Q: How can a nanobody grip a site where greasy side chains lie among charged ones and backbone groups need hydrogen-bond partners? The target is a putative quinol monooxygenase from Actinomycetes, and both chains are numbered sequentially.

Target: MSNNTDVVVVATLIPRAGKEAALEEALRAAVRGAHQEHGCRRYALHRTIRGGEGLVVIEHWDSADALAAHGKGEPFTSLAAQFEDLLAEPLRATVLASLPEGDPTLGRL

Starting nanobody: QVQLVESGGGLVQPGRSLRLSCAASGYDIDAYLMAWYRQAPGKQRELVASIIWGDTPQYADSVKGRFTISRDNGKNTVYLQMNSLKPEDTAVYYCNVDSQPYWGQGTQVTVSS

In silico complex, binder last:
């Protein structure tokens, strides 16, 4: 109900032609930085293999406040400073609330 | 329940400016991705600008250098400053939160001589 509920983020980043490797390296640096931030439960980089395109980061934060703090933190701001050079289109992100069900490990992140 | 109300559209000549507002109620906007989309007749809705948590703006290539997204958390409002308007900017403009499928009625922008 409030900003204290954990949140999941699915972020999709589409590189400009010729910037694929550079985007991956920038995202790998952001992953390493995000793991040091307070409230980070998961920040995991993926490559799309079918059903879409680009690189995908799946994130899990203790709260919406932790996510907001991440948005002001160096790992994200350093990455975002490169977006104009690296991305073909604006980052797309969806923020999700968990709906846990079944096994407490398998039915949630 | 989240409600978003767009305003500030109008009919303007090419080269002029408009400022759109998106007033939010039902939640604080500072922890969310806020975005402006537009839809021209016969076209799909497209992302124009977004402001990510932490106030980082992003823009579609077609509007870079001309449009500026911002937010005022004290007023719980997101703005889109549109400068150097072109006829191809003509569309209904919609505000959106966290890429959710909730859409208001939007605000019409028409750029025509």
């Amino acid at each position: 109900m409030s900003n204290n509920t954990d949140v999941v983020v699915v972020a999709t980043l589409i590189p400009r032609a010729g910037k694929e490797a550079a985007l991956e390296e920038a995202l790998r640096a952001a992953v390493r930085g995000a793991h040091q931030e307070h409230g980070c439960r998961r920040y995991a980089l993926h490559r799309t293999i079918r059903g879409g395109e680009g690189l995908v980061v799946i994130e899990h934060w203790d709260s919406a406040d932790a996510l907001a703090a991440h948005g002001k933190g160096e790992p994200f701001t350093s990455l975002a400073a490169q977006f104009e050079d690296l991305l073909a289109e604006p980052l797309r992100a969806t923020v999700l609330a968990s709906l846990p069900e079944g096994d407490p490990t398998l039915g949630r992140l | 329940q989240v409600q978003l109300v767009e305003s500030g559209g109008g009919l303007v000549q090419p080269g002029r400016s408009l400022r759109l507002s998106c007033a939010a109620s039902g939640y604080d906007i500072d922890a969310y991705l806020m975005a402006w989309y537009r839809q021209a007749p016969g076209k799909q809705r497209e992302l124009v600008a977004s402001i990510i948590w932490g106030d980082t703006p992003q823009y579609a290539d077609s509007v870079k250098g001309r449009f500026t997204i911002s937010r005022d958390n004290g007023k719980n409002t997101v703005y889109l400053q549109m400068n150097s308007l072109k006829p191809e900017d003509t569309a209904v403009y919609y505000c959106n939160v966290d890429s959710q499928p909730y859409w208001g009625q939007g605000t019409q922008v028409t750029v025509s001589s």

A: It has to cover the nonpolar surface without stranding polar groups. Initially, binder Trp53 lies against target Val9, Leu67, Gly71, Ala93 and Val95, while binder Gln58 hydrogen-bonds to the target's Leu91 backbone. All structures and outcomes here come from computation, not experiment. Each design is compared with the reference, the best so far.

Q: Can I order Y32M with L33Y, in CDR1, without worrying about losing binding?

A: Yes, predicted binding improves, and this becomes the reference. Tyr33 keeps leucine's contact with target Ala93 and adds a hydrogen bond to the Leu91 backbone. Met32 brushes target Ala64, where tyrosine had no steady partner, and binder Asp98 gains a backbone bond with target Val95. Neither mutation can be credited alone.

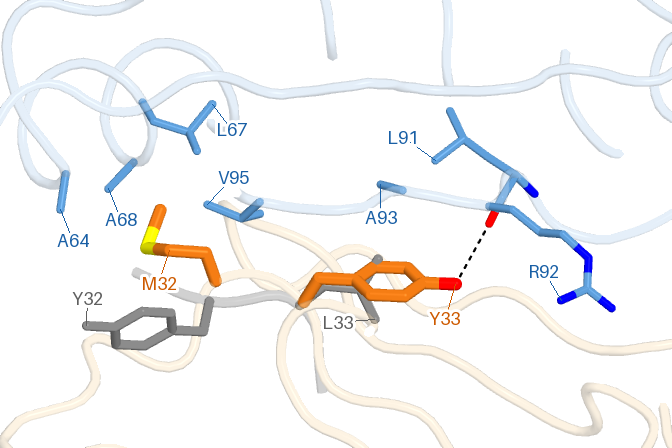
Y32M and L33Y near target Ala64, Leu91 and Ala93, with old side chains gray, new ones orange and target residues blue. Each close-up shows one of several predicted models, with close polar atoms joined by dashes; only those that persist from model to model count as bonds in the text.

Q: Is Y59F, in CDR2, beneficial for engagement?

A: No, it is predicted to be inconsequential, so Tyr59 stays. Either ring only grazes target Pro90, suggesting that the hydroxyl contributes little.

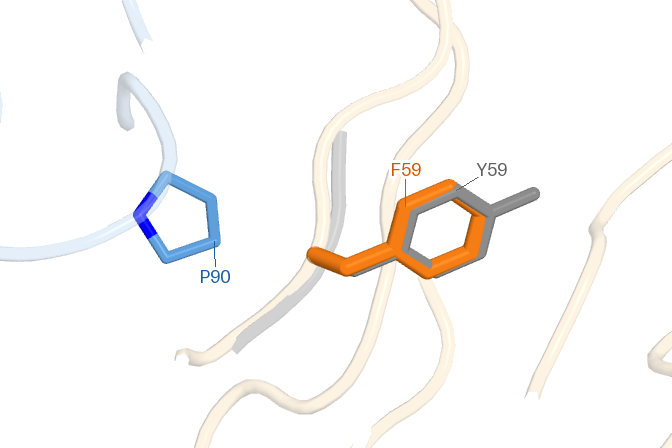
Y59F beside target Pro90.

Q: Imagine the reference with only G54P, in CDR2. How does affinity compare?

A: Predicted affinity is lower, so Gly54 stays. Glycine skims target Gly71 and Lys72. Proline presses against Lys72, while binder Trp53 trades target Val9, Leu67 and Gly71 for Ala68 and Lys72. The stiffer loop may unseat the tryptophan.

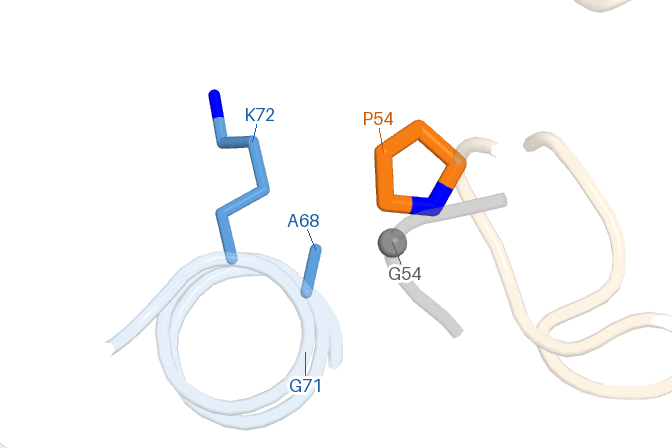
G54P near target Ala68, Gly71 and Lys72.

Q: Does Y33V improve on the reference?

A: No, modelled binding is on a par, and Tyr33 stays. Valine gives up the bond to target Leu91 and only brushes Ala93 and Val95. Binder Ile52 picks up Leu91, perhaps compensating, so tyrosine's bond looks dispensable here.

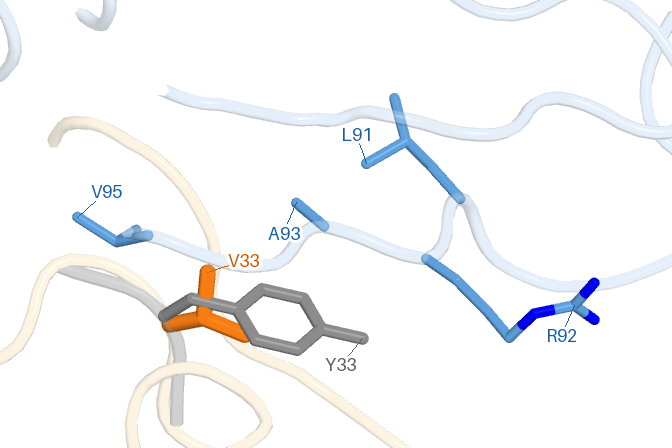
Y33V beside target Leu91, Ala93 and Val95.

Q: Is G54N enhancing, neutral or detrimental?

A: Detrimental in the prediction, so it is dropped. Asparagine bonds to the target's Gly71 backbone and touches Phe76, but the bond between binder Asp98 and target Val95 disappears. Both replacements add contact yet fare worse, suggesting that this position needs glycine's smallness or backbone freedom.

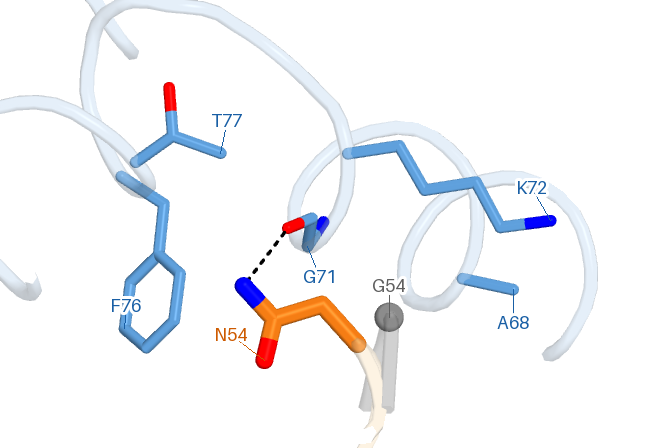
G54N near target Gly71, Lys72 and Phe76.

Q: How does D98N, in CDR3, change engagement?

A: It strengthens predicted engagement and joins the reference. Both residues lie against target Val95 and pair with its backbone; a neutral amide may be easier to bury there than a carboxylate. Binder Tyr33, Ile52 and Thr56 also gain target Arg92, Leu91 and Phe76, respectively, though Trp53 loses Ala93.

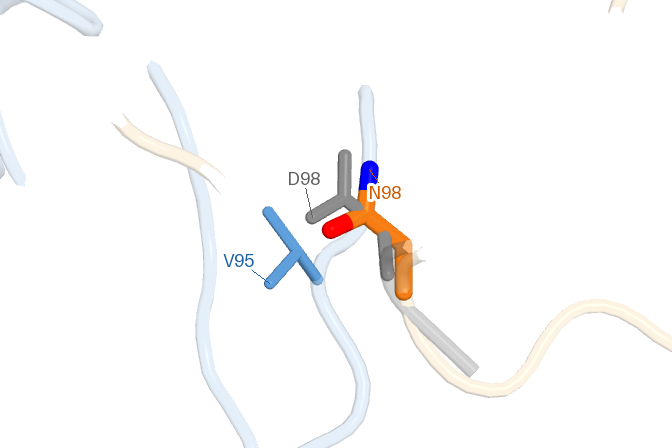
D98N beside target Val95.

Q: Can I order D55E, in CDR2, without losing binding?

A: No, predicted binding drops sharply, so Asp55 stays. Aspartate only skirts target Lys72, and with glutamate the complex cannot be placed reliably. The charge is unchanged, and the contacts don't explain the loss.

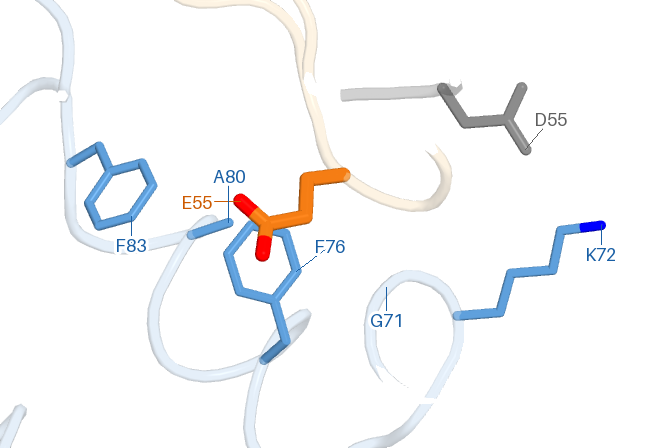
D55E laid onto the earlier design's pose, near target Gly71, Lys72 and Phe76.

Q: Can I29F in CDR1 with P57T in CDR2 be regarded as beneficial?

A: Yes, the pair is predicted to help, and both are kept. Neither position steadily touches the target before or after. Binder Trp53 regains target Ala93 while Ile52 loses Leu91. Loop shape may be responsible, through either mutation or both.

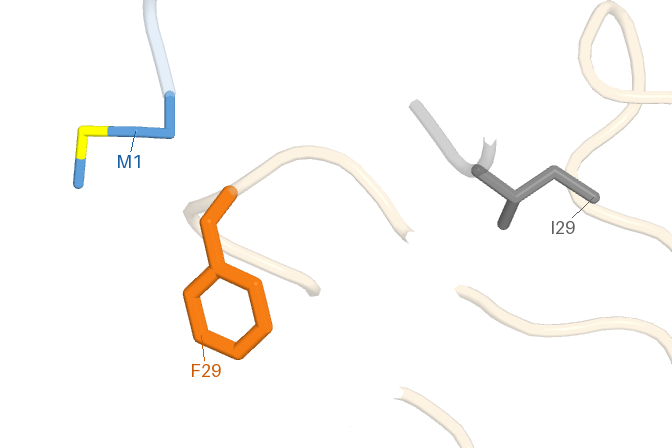
I29F with target Met1, the old binder laid onto the new pose.

Q: Suppose only D28S, in CDR1, differs from the reference. How does affinity compare?

A: Computed affinity is lower, so Asp28 stays. Neither residue has a lasting target contact, leaving the decline unexplained.

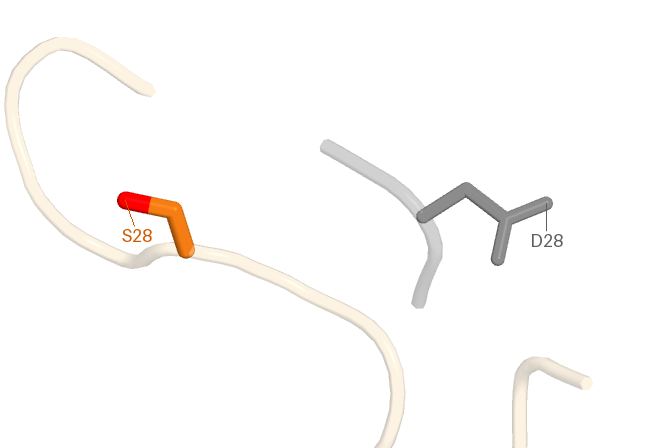
D28S, the old binder laid onto the new pose, with no target residue close enough to draw.

Q: Does the S50N version, changed in CDR2, bind better than the reference?

A: Yes, predicted binding improves, making this the reference. Serine merely grazes target Pro90 and Leu91, whereas the longer asparagine reaches the Leu91 backbone with a hydrogen bond. That bond plausibly helps, along with binder Tyr33 settling against Leu91.

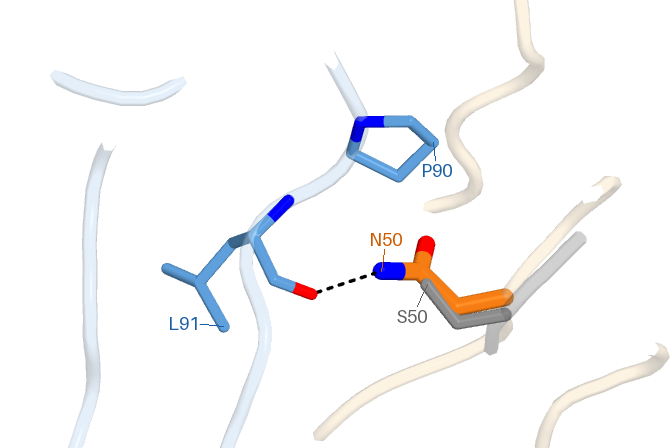
S50N beside target Pro90 and Leu91.

Q: How would you classify M32W?

A: As detrimental to modelled affinity, so Met32 stays. By now methionine nestles against target Leu67, Ala68 and Val95. Tryptophan keeps Val95 but exchanges the others for Val7 and Ala64. A flexible chain probably fits between helix and strand better than a broad, rigid ring.

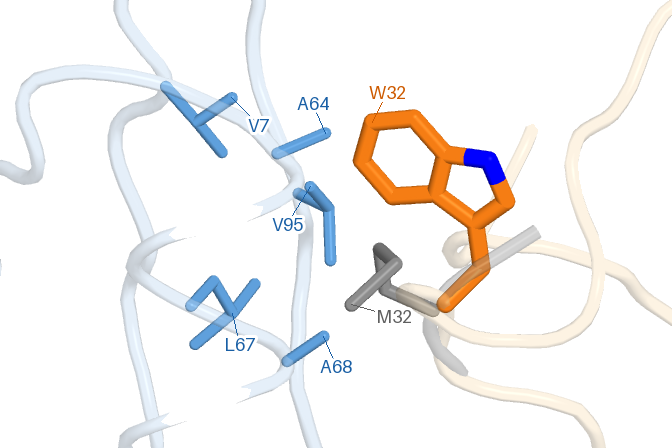
M32W among target Val7, Ala64, Leu67, Ala68 and Val95.

Q: How do Y33W and I52V together change engagement?

A: They greatly weaken predicted engagement, and neither is kept. Trp33 still covers target Leu91, Arg92 and Ala93 but loses the backbone bond. Val52, in CDR2, retains Phe76, while binder Asp30 loses target Ala64. Since Y33V shed the same bond harmlessly, ring bulk or the shorter Val52 may matter, but their effects cannot be separated.

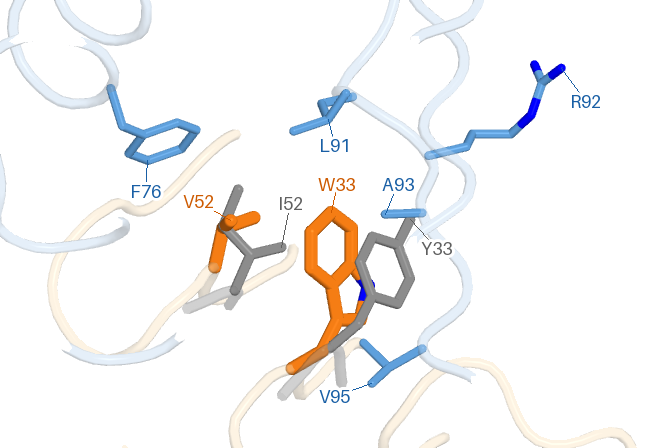
Y33W and I52V near target Phe76, Leu91, Arg92 and Ala93.

Q: Can I order I52Y and expect binding to hold?

A: No, expected binding falls steeply, so Ile52 stays. Isoleucine rests against target Phe76, whereas tyrosine yields no trustworthy arrangement of the complex. The ring may be too large for this space.

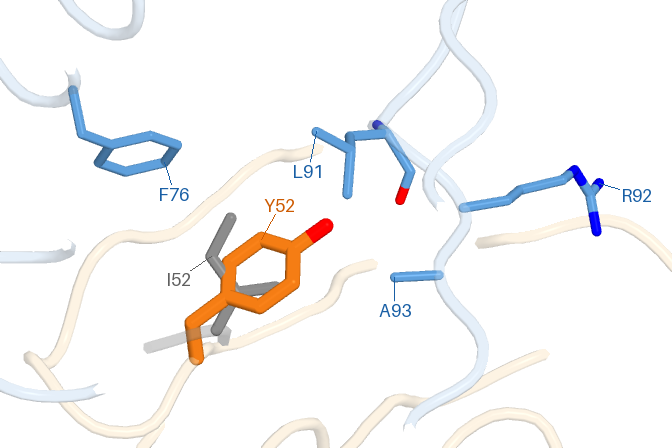
I52Y laid onto the earlier design's pose, near target Phe76 and Leu91.

Q: Is T56V, in CDR2, beneficial?

A: No, it makes little predicted difference, and Thr56 stays. Replacing the hydroxyl with a methyl extends contact from target Phe76 to Ala80 and Phe83, but wider nonpolar contact brings no evident gain.

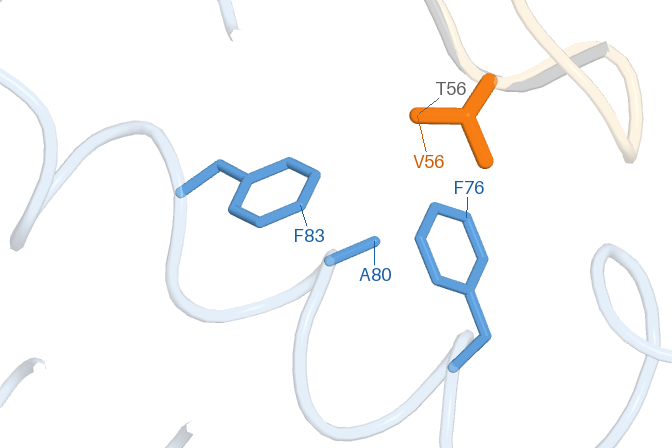
T56V beside target Phe76, Ala80 and Phe83.

Q: Imagine Y59R as the only change. How does affinity compare?

A: Predicted affinity is comparable, so Tyr59 remains. Arginine just skims target Pro90, as both rings do, which suggests a tolerant position. Binder Lys64 no longer sits near the like-charged target Arg16, without apparent benefit.

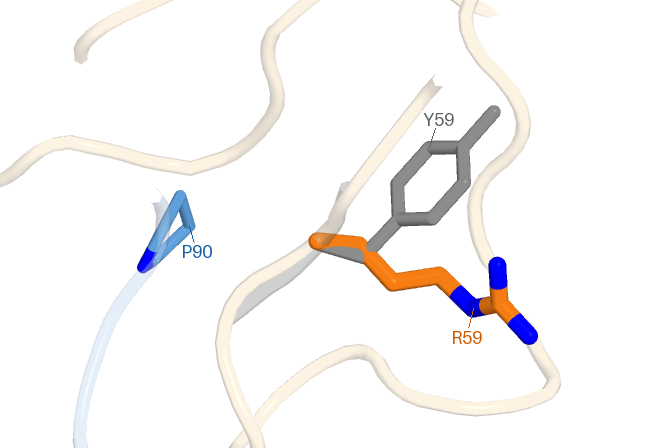
Y59R beside target Pro90.

Q: Does Y33R improve binding over the reference?

A: No, modelled binding declines, and Tyr33 is retained. Arginine keeps target Ala93 but loses Arg92 and Leu91, including the hydrogen bond. Small, neutral valine is tolerated in an earlier design, so a positive charge near target Arg92 may be the additional cost.

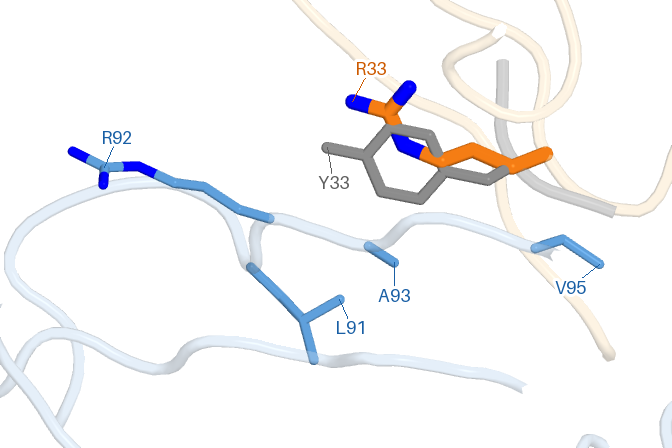
Y33R near target Leu91, Arg92 and Ala93.

Q: Is Q58V, in CDR2, enhancing, neutral or detrimental?

A: Strongly detrimental in the prediction, so Gln58 stays. Valine still meets target Phe83 and Pro90, but lacks glutamine's reach and amide, and loses Leu91 and its backbone bond. Binder Tyr33 loses its hold on Leu91 too, suggesting that glutamine anchors its neighbors.

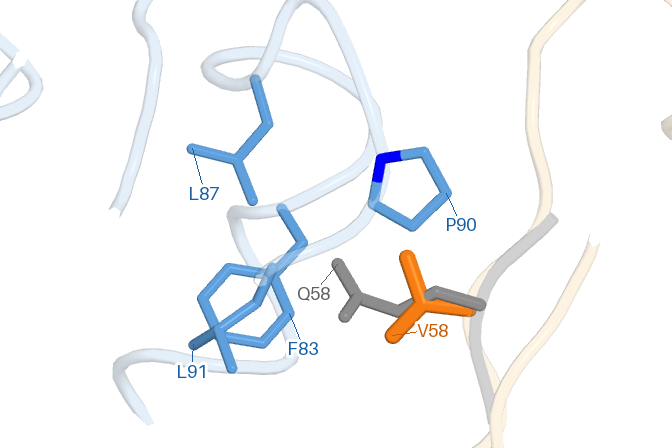
Q58V among target Phe83, Leu87, Pro90 and Leu91.

Q: How does S99G, in CDR3, change engagement?

A: It strengthens predicted engagement and is kept. Serine bonds to the target's Ala93 backbone and leans on Thr94, while glycine only brushes both. These contacts don't explain the gain; a freer backbone might let CDR3 settle along the strand.

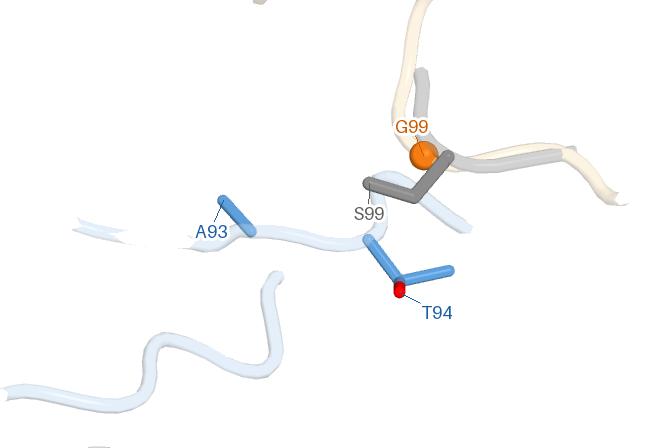
S99G beside target Ala93 and Thr94.

Q: Which design is best overall?

A: This last one, carrying I29F, Y32M, L33Y, S50N, P57T, D98N and S99G. Its interface is confidently modelled, and its predicted binding is far better than the starting design's.

Final nanobody: QVQLVESGGGLVQPGRSLRLSCAASGYDFDAMYMAWYRQAPGKQRELVANIIWGDTTQYADSVKGRFTISRDNGKNTVYLQMNSLKPEDTAVYYCNVNGQPYWGQGTQVTVSS

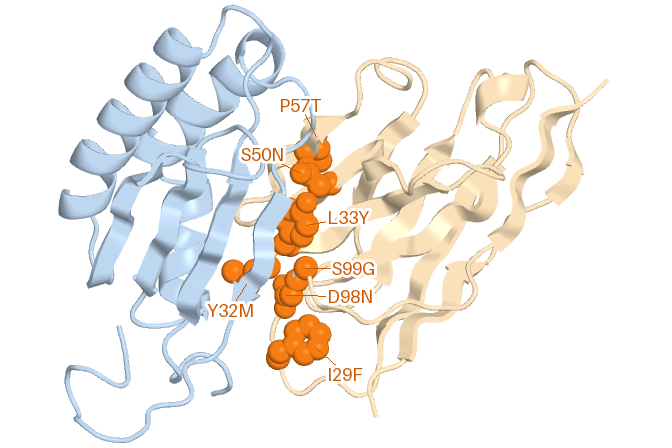
The final complex, with the target pale blue, the binder pale orange and side chains differing from the start as orange spheres.

Q: What does this target want from a binder?

A: The predictions favor neutral polar groups along its backbone: binder Gln58, Asn50 and Tyr33 bond to target Leu91, while Asn98 and Gln100 bond to Val95. They also favor well-fitted nonpolar side chains, with flexible Met32 by target Leu67 and Ala68, Ile52 against Phe76, and Trp53 spanning helices and strands. In the framework, binder Tyr37 bonds to target Arg92, and Asp61 and Lys64 form salt bridges with Arg16 and Glu84, though none is tested by mutation.

Glycine is preferred at binder positions 54 and 99, and aspartate at 28 and 55, while 56 and 59 tolerate the changes tried. The predictions argue against bulky rings at 32 or 52, arginine at 33, and replacing Gln58 with a short side chain that cannot hydrogen-bond.